# Mutating a nanobody against the XerC core-binding domain

The target is the core-binding domain of the tyrosine recombinase XerC from Histophilus somni: MHILLQKYYNYLRIERQLSPYTLINYQRQLEKIVVILQQNDIHSWQQVTPSVVRFVLAQSRKEGLHERSLALRLSALRQFLNYLV

The starting nanobody is: QVQLVESGGGLVQPGGSLRLSCAASGFSLDDSDLDLTGWFRQAPGQGLEAVAAIDVEDGSTYYADSVKGRFTISRDNSKNTLYLQMNSLRAEDTAVYYCAAIAFGEDGGPSPNSYWGQGTLVTVSS

Co-folded model of the target and the binder:
Amino acid sequence: MHILLQKYYNYLRIERQLSPYTLINYQRQLEKIVVILQQNDIHSWQQVTPSVVRFVLAQSRKEGLHERSLALRLSALRQFLNYLV
Amino acid sequence: QVQLVESGGGLVQPGGSLRLSCAASGFSLDDSDLDLTGWFRQAPGQGLEAVAAIDVEDGSTYYADSVKGRFTISRDNSKNTLYLQMNSLRAEDTAVYYCAAIAFGEDGGPSPNSYWGQGTLVTVSS
């Protein structure tokens, strides 16, 4: 899982030239998503289906994330999954 | 009046250590409207780079790969102060270091409710 994340962060930094603030925002959200996925025996990005995405957000809400933080998390996950396509 | 003031920069030899401080006034570093508090740096002729950060909501920490294992970010809420302990310093760590308190907007970038310090210079040279 982390190899593809490192490639994604390099892509964002070098090719998209996103601000370091936006980059660290995506980085912190994706690292927390990986923790949720691995706790539920998901160890590859190929296993992340639309139902898994909904589970990640439901689990994040259950853990007490505010709506603004949930929106940031979904945005980060969606952007990364689009990059993988 | 809202302010972030960095201190603790200076000249140090390779392999040495420094501790940076960032004192906040006019707002709280643990304010629920903030998302992230952290350190950013800019070396001469380079772009700005994220160094280390603390998630305001859950206290989790993030580090750039280049500093992992050498730098430690921490926060003392009773002093409203953010710290960066820098160990095993290298010449490539030479930069102006900025403290930031960030609220992210819908576009994933900083909103107008974000604050930055003026920076403190760290020079690592033999």
């Amino acid at each position: 899982m982390h190899i593809l994340l490192q490639k994604y962060y390099n892509y964002l930094r070098i090719e998209r030239q996103l601000s370091p603030y936006t980059l660290i925002n995506y980085q912190r959200q994706l690292e927390k998503i990986v923790v949720i996925l691995q706790q539920n025996d998901i160890h590859s990005w190929q296993q992340v289906t639309p139902s898994v995405v909904r589970f990640v957000l439901a689990q994040s809400r259950k853990e007490g994330l505010h709506e603004r933080s949930l929106a940031l998390r979904l945005s980060a996950l969606r952007q990364f999954l689009n990059y993988l396509v | 009046q809202v302010q972030l003031v960095e201190s603790g920069g200076g000249l140090v030899q390779p392999g040495g250590s420094l501790r940076l401080s960032c004192a906040a006034s006019g707002f709280s570093l643990d304010d629920s409207d903030l998302d992230l508090t952290g350190w950013f740096r800019q070396a001469p002729g380079q772009g700005l780079e994220a160094v280390a950060a603390i998630d305001v909501e859950d206290g989790s920490t993030y580090y750039a790969d280049s500093v992992k294992g050498r730098f430690t970010i921490s926060r003392d809420n009773s002093k409203n102060t953010l710290y960066l302990q820098m160990n095993s310093l290298r010449a490539e760590d030479t930069a102006v270091y900025y403290c930031a308190a960030i609220a992210f907007g819908e576009d994933g970038g900083p909103s107008p409710n974000s604050y930055w310090g003026q920076g403190t210079l760290v020079t690592v040279s033999s």

The site is mostly helical. Target P20, Y21, I24 and L72 offer hydrophobic surface, while target R28, K32 and R68 pair with binder aspartates.

All structures and outcomes here come from computation, with nothing measured in a lab. Numbering runs sequentially along each chain rather than by an antibody scheme, and mutated residues always belong to the binder.

## 1. What does I102P+F104W do?

In CDR3, I102 and F104 both rest on target Y21, and F104 also meets target N25 and L72.

Prediction: The variant ranks far worse than the start and has no reliable pose. Proline may distort the loop, or tryptophan may crowd it.

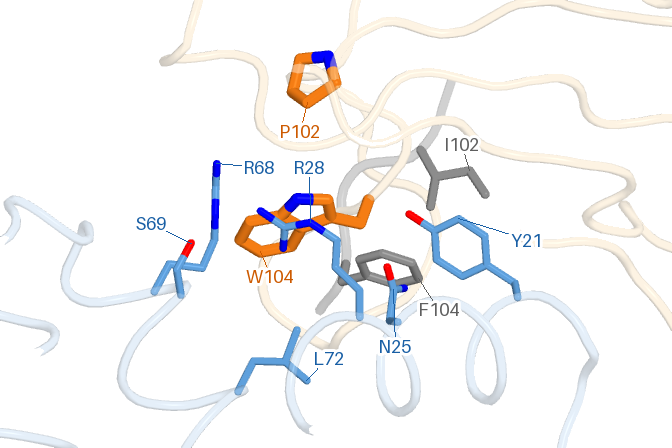
F104W and I102P near target Y21, N25 and L72, with old side chains gray, new ones orange and target residues blue. Throughout, dashed lines are the polar contacts of just the one model drawn; the text counts only contacts that most of the models share.

## 2. How does E57Q+F104Y fare?

E57 in CDR2 touches target L65 and hydrogen-bonds to target S69. F104 lies against target Y21, N25 and L72.

Prediction: This pair comes out ahead and becomes the best design so far. Q57 hydrogen-bonds to target H66 instead. Y104 keeps the ring contacts and bonds to the backbone of target Y21, while binder W116 loses its bond to that residue. The added hydroxyl plausibly helps, though neither mutation is tested alone.

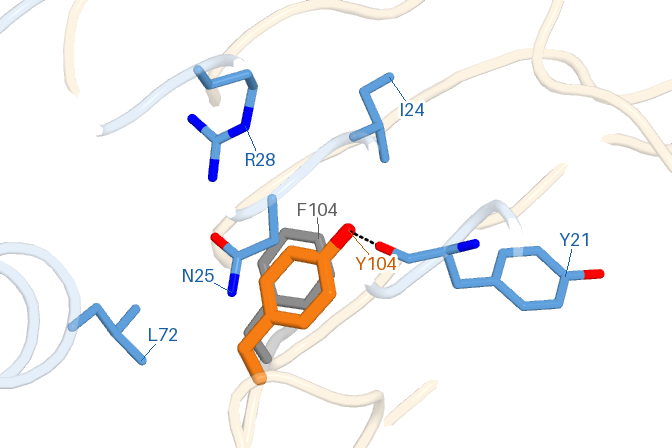
F104Y beside target Y21, N25 and L72.

## 3. What about Q57E+G108S+G109E?

Q57 bonds to target H66. In CDR3, the G108 backbone bonds to target N25, and G109 grazes target T22.

Prediction: The calculation favors this variant, so all three mutations carry forward. The restored E57 bonds to target S69 and the target H66 backbone, while E109 stays peripheral. S108 hydrogen-bonds to target N25 and, through its backbone, target T22, and also touches target Y26. A small polar side chain may anchor the loop here, though the credit cannot be divided.

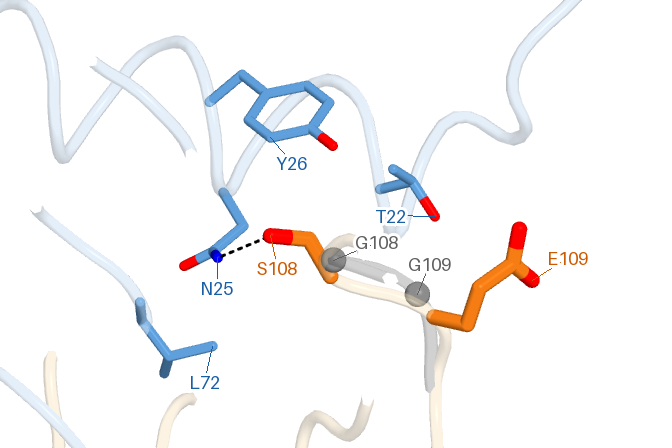
G108S and G109E near target T22, N25 and Y26.

## 4. What happens with D35K+Y104Q?

D35 in CDR1 forms a salt bridge with target R68, and Y104 contacts target Y21, N25 and L72.

Prediction: Predicted binding is far weaker, with no dependable pose. Lysine would put positive charge beside an arginine, and glutamine gives up aromatic packing. Either could be responsible.

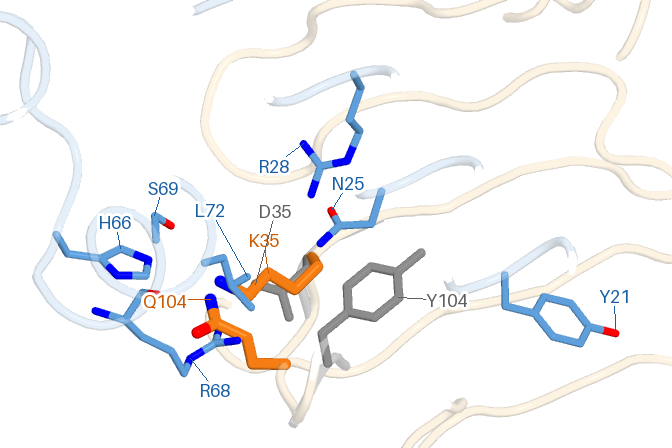
Y104Q and D35K laid onto the earlier pose, near target Y21, R68 and L72.

## 5. Where does L36W+A53I+I102W rank?

L36 in CDR1 contacts target I24 and R28, A53 in CDR2 skims target I24, and I102 meets target Y21.

Prediction: It ranks far worse, and its placement is uncertain. All three side chains grow, which may overfill the space around target Y21 and I24.

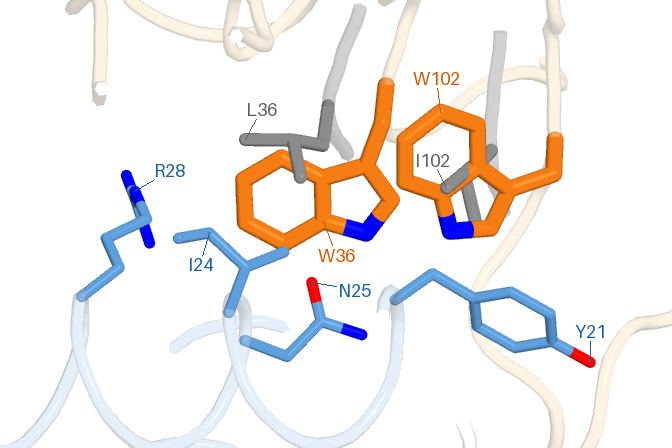
L36W and I102W with target Y21, I24 and R28.

## 6. What does A53Y change?

The methyl group of A53 only just reaches target I24.

Prediction: The variant is inferior by the score. Y53 lies against target I24 and R28, but binder L36, F40 and Y62 lose packing with target R28, P20 and E31, respectively. The ring seems to gain its contacts by displacing others.

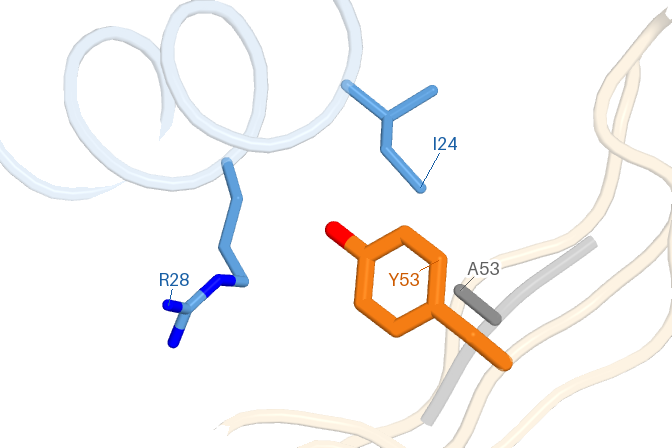
A53Y beside target I24 and R28.

## 7. How does S32N+Y62S+D107T compare?

The backbones of S32 (CDR1) and D107 (CDR3) bond to target R68 and Y26, respectively. Y62 (CDR2) covers target I24, Q27 and E31, hydrogen-bonding to the glutamine.

Prediction: It falls far behind, without a trustworthy pose. Losing the broad ring at 62 is a plausible cause, though the other mutations may contribute.

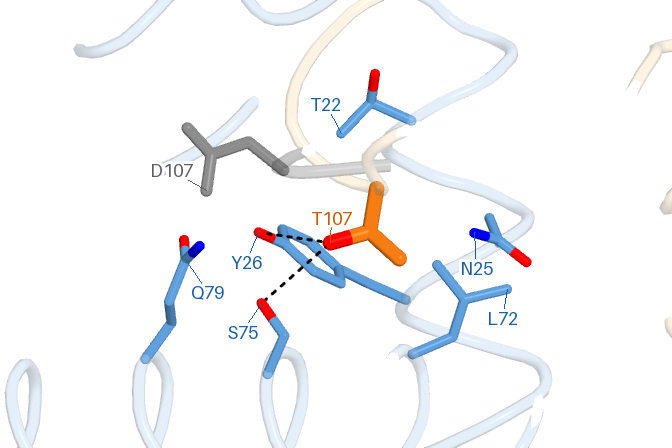
D107T near target T22, N25 and Y26.

## 8. What comes of D35M+A53F+S108F?

D35 pairs with target R68, A53 brushes target I24, and S108 engages target T22, N25 and Y26.

Prediction: The calculation strongly disfavors the variant and cannot place it reliably. Trading a salt bridge and a hydroxyl for hydrophobic bulk probably suits these polar partners poorly.

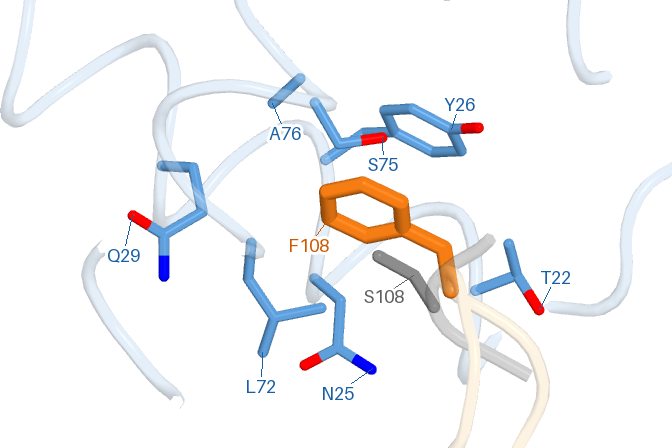
S108F among target T22, N25, Y26 and L72.

## 9. What is the effect of E57L+S108Y+P110L?

E57 bonds to target H66 and S69, and S108 to target T22 and N25. P110 in CDR3 leans on target Y21.

Prediction: Modelled binding is much weaker, and the pose is unresolved. Leucine cannot replace glutamate's side-chain hydrogen bonds, and the other two mutations may reshape CDR3.

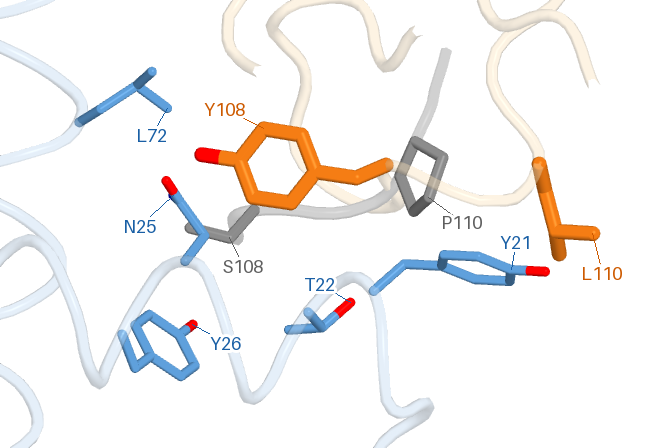
S108Y and P110L laid onto the earlier pose, near target Y21, N25 and Y26.

## 10. Does E106I matter?

E106 sits in CDR3 and makes no consistent contact with the target.

Prediction: This single mutation ranks far worse, leaving no convincing pose. Direct contacts do not explain it. The glutamate might support the loop's shape or complement the site's positive charge from a distance.

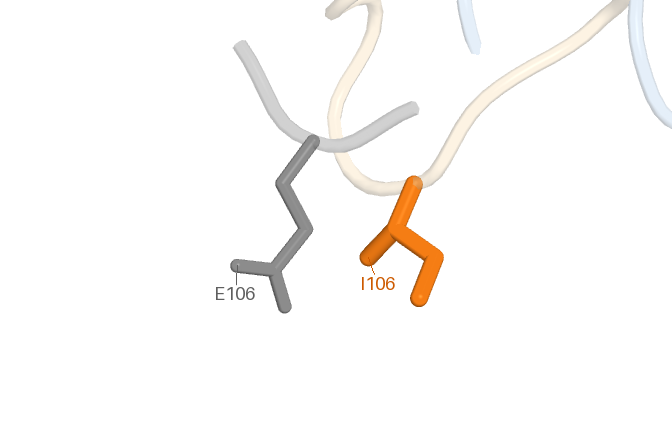
E106I, with no target residue close enough to draw.

## 11. Does T37I matter?

T37 in CDR1 has no persistent target contact.

Prediction: The ranking is about level, so T37 stays. Isoleucine does not engage the target either, which may explain the indifference.

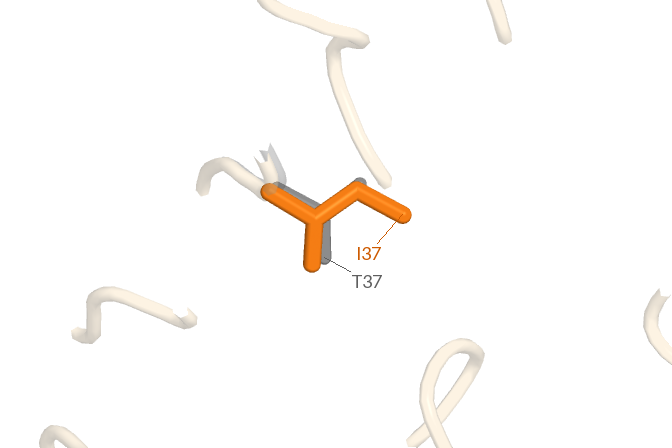
T37I, with no target residue within drawing range.

## 12. How does D55S+I102A fare?

D55 in CDR2 forms salt bridges with target R28 and K32, while I102 touches target Y21.

Prediction: The pair comes out far behind, with no settled pose. Serine lacks the charge and alanine has less hydrophobic reach, so two separate holds may loosen together.

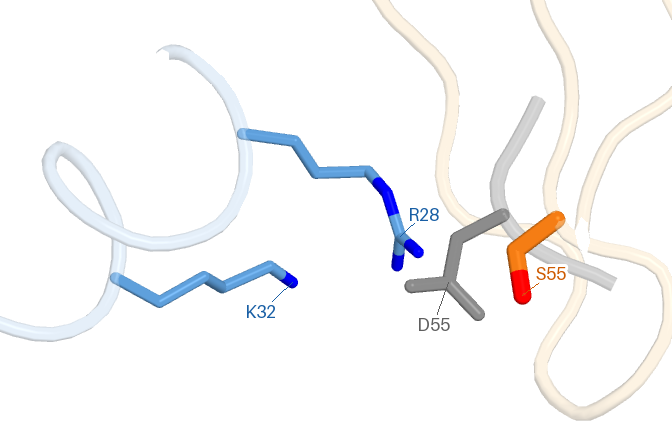
D55S beside target R28 and K32.

## 13. What about S32R+D55Y+G105A?

The S32 backbone bonds to target R68, D55 pairs with target R28 and K32, and G105 in CDR3 grazes target L72.

Prediction: By the score it is far inferior, and no clear pose emerges. Adding an arginine and removing an aspartate probably both work against this basic surface.

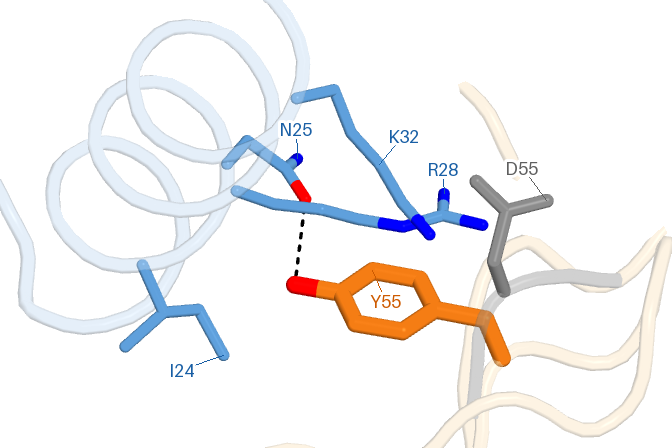
D55Y near target I24, R28 and K32.

## 14. What does I102V+S108V do?

I102 rests on target Y21, and S108 hydrogen-bonds to target T22 and N25.

Prediction: Computed binding is far weaker, and the placement is unreliable. Valine shortens the side chain at 102 and replaces the hydroxyl at 108 with branched hydrocarbon. Either might upset a close fit.

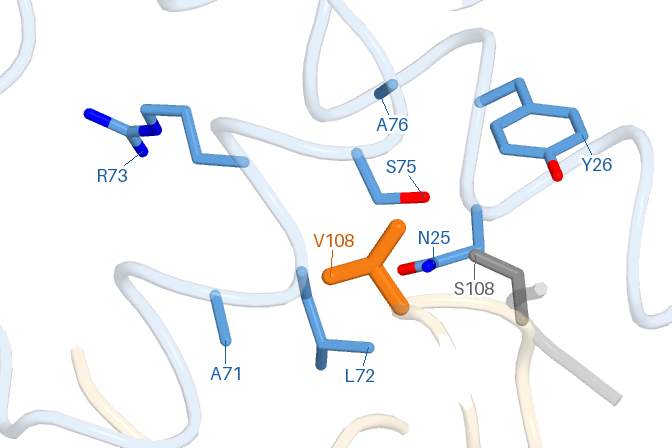
S108V laid onto the earlier pose, near target N25, Y26 and L72.

## 15. Where does Y62W rank?

Y62 lies across target I24, Q27 and E31, with a hydrogen bond to target Q27.

Prediction: It ranks better and becomes the best design so far. W62 covers target I24, Q27 and R28 and hydrogen-bonds to target E31, while binder D55 gains packing against target R28. The larger indole probably spans this helix better while still offering a hydrogen-bond donor.

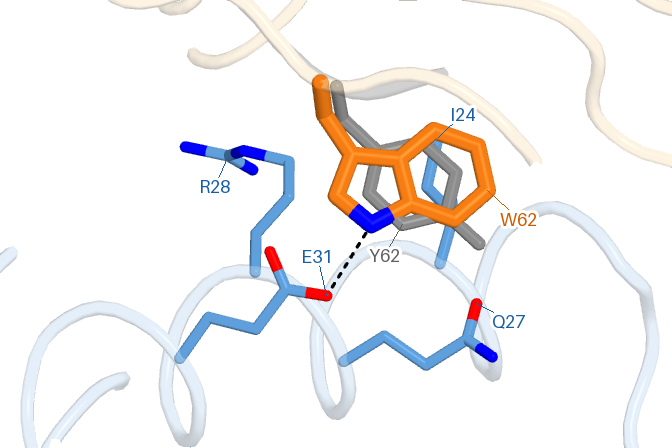
Y62W with target I24, Q27, R28 and E31.

## 16. What happens with D107Y+S108L?

The D107 backbone bonds to target Y26, and S108 contacts target T22, N25 and Y26.

Prediction: The variant is heavily disfavored by the calculation. Y107 meets target A71 and L72, L108 only skims target T22, and binder D35 switches from target R68 to target R28. Losing the loop's hydrogen bonds appears to let the whole nanobody shift.

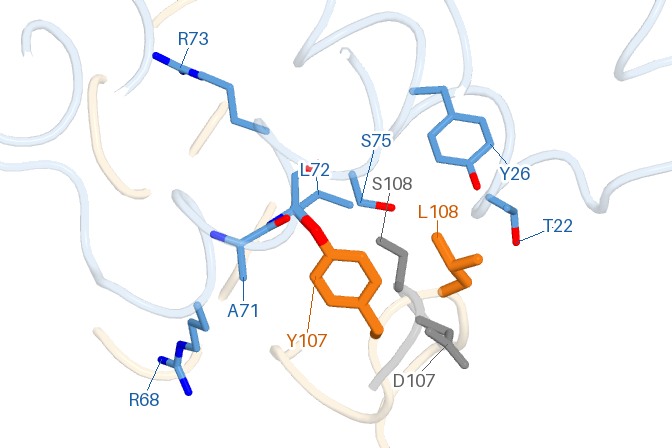
D107Y and S108L near target T22, A71 and L72, with the old binder laid onto the new pose.

## 17. How does W62Y+S108G compare?

Both mutations restore starting residues. W62 bonds to target E31, and S108 to target T22 and N25.

Prediction: The variant comes out behind and is not kept. Y62 touches target I24 and R28 and bonds to target Q27, while G108 makes only a backbone bond to target N25. The earlier Y62W result suggests that losing tryptophan matters, but serine's share is not isolated.

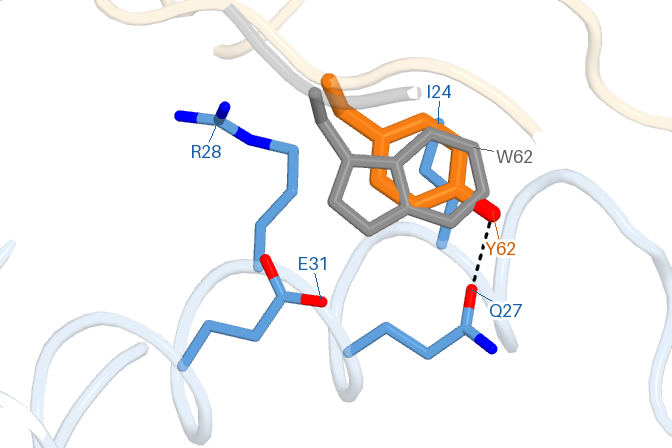
W62Y with target I24, Q27, R28 and E31.

## What does this target want from a binder?

The best design overall carries Y62W+F104Y+G108S+G109E: QVQLVESGGGLVQPGGSLRLSCAASGFSLDDSDLDLTGWFRQAPGQGLEAVAAIDVEDGSTWYADSVKGRFTISRDNSKNTLYLQMNSLRAEDTAVYYCAAIAYGEDSEPSPNSYWGQGTLVTVSS

It ranks far better than the start, with moderate confidence in its predicted interface.

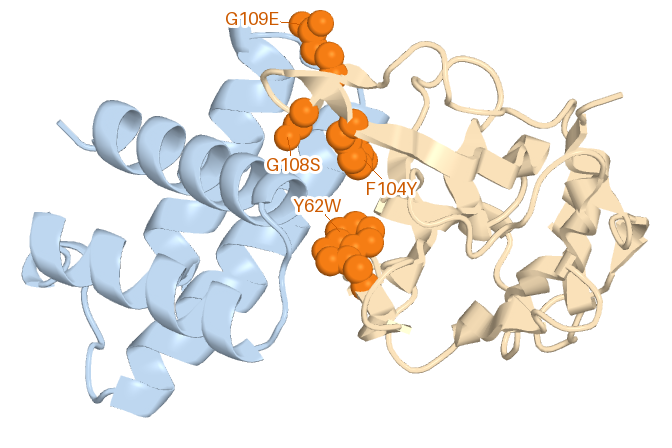
The final complex, with the target pale blue, the binder pale orange and side chains that differ from the start as orange spheres.

The predictions favor hydrophobic cover over target P20, Y21 and I24, supplied by binder framework residues F40, L48, A50 and W116 and loop residues L36, I102 and P110. They also favor acids opposite the target's bases: binder D35 for target R68, binder D55 for target R28 and K32, and binder D58 for target K32.

Aromatics that can hydrogen-bond are preferred at binder positions 62 (tryptophan) and 104 (tyrosine), along with a small polar serine at 108. Of these, only the tryptophan's benefit is isolated.

The calculation disfavors variants that enlarge binder A53, put bulk at 108, or replace binder D35, D55 or I102, though most of that evidence comes from combined mutations. It also favors keeping binder E106, even without a steady contact to explain why.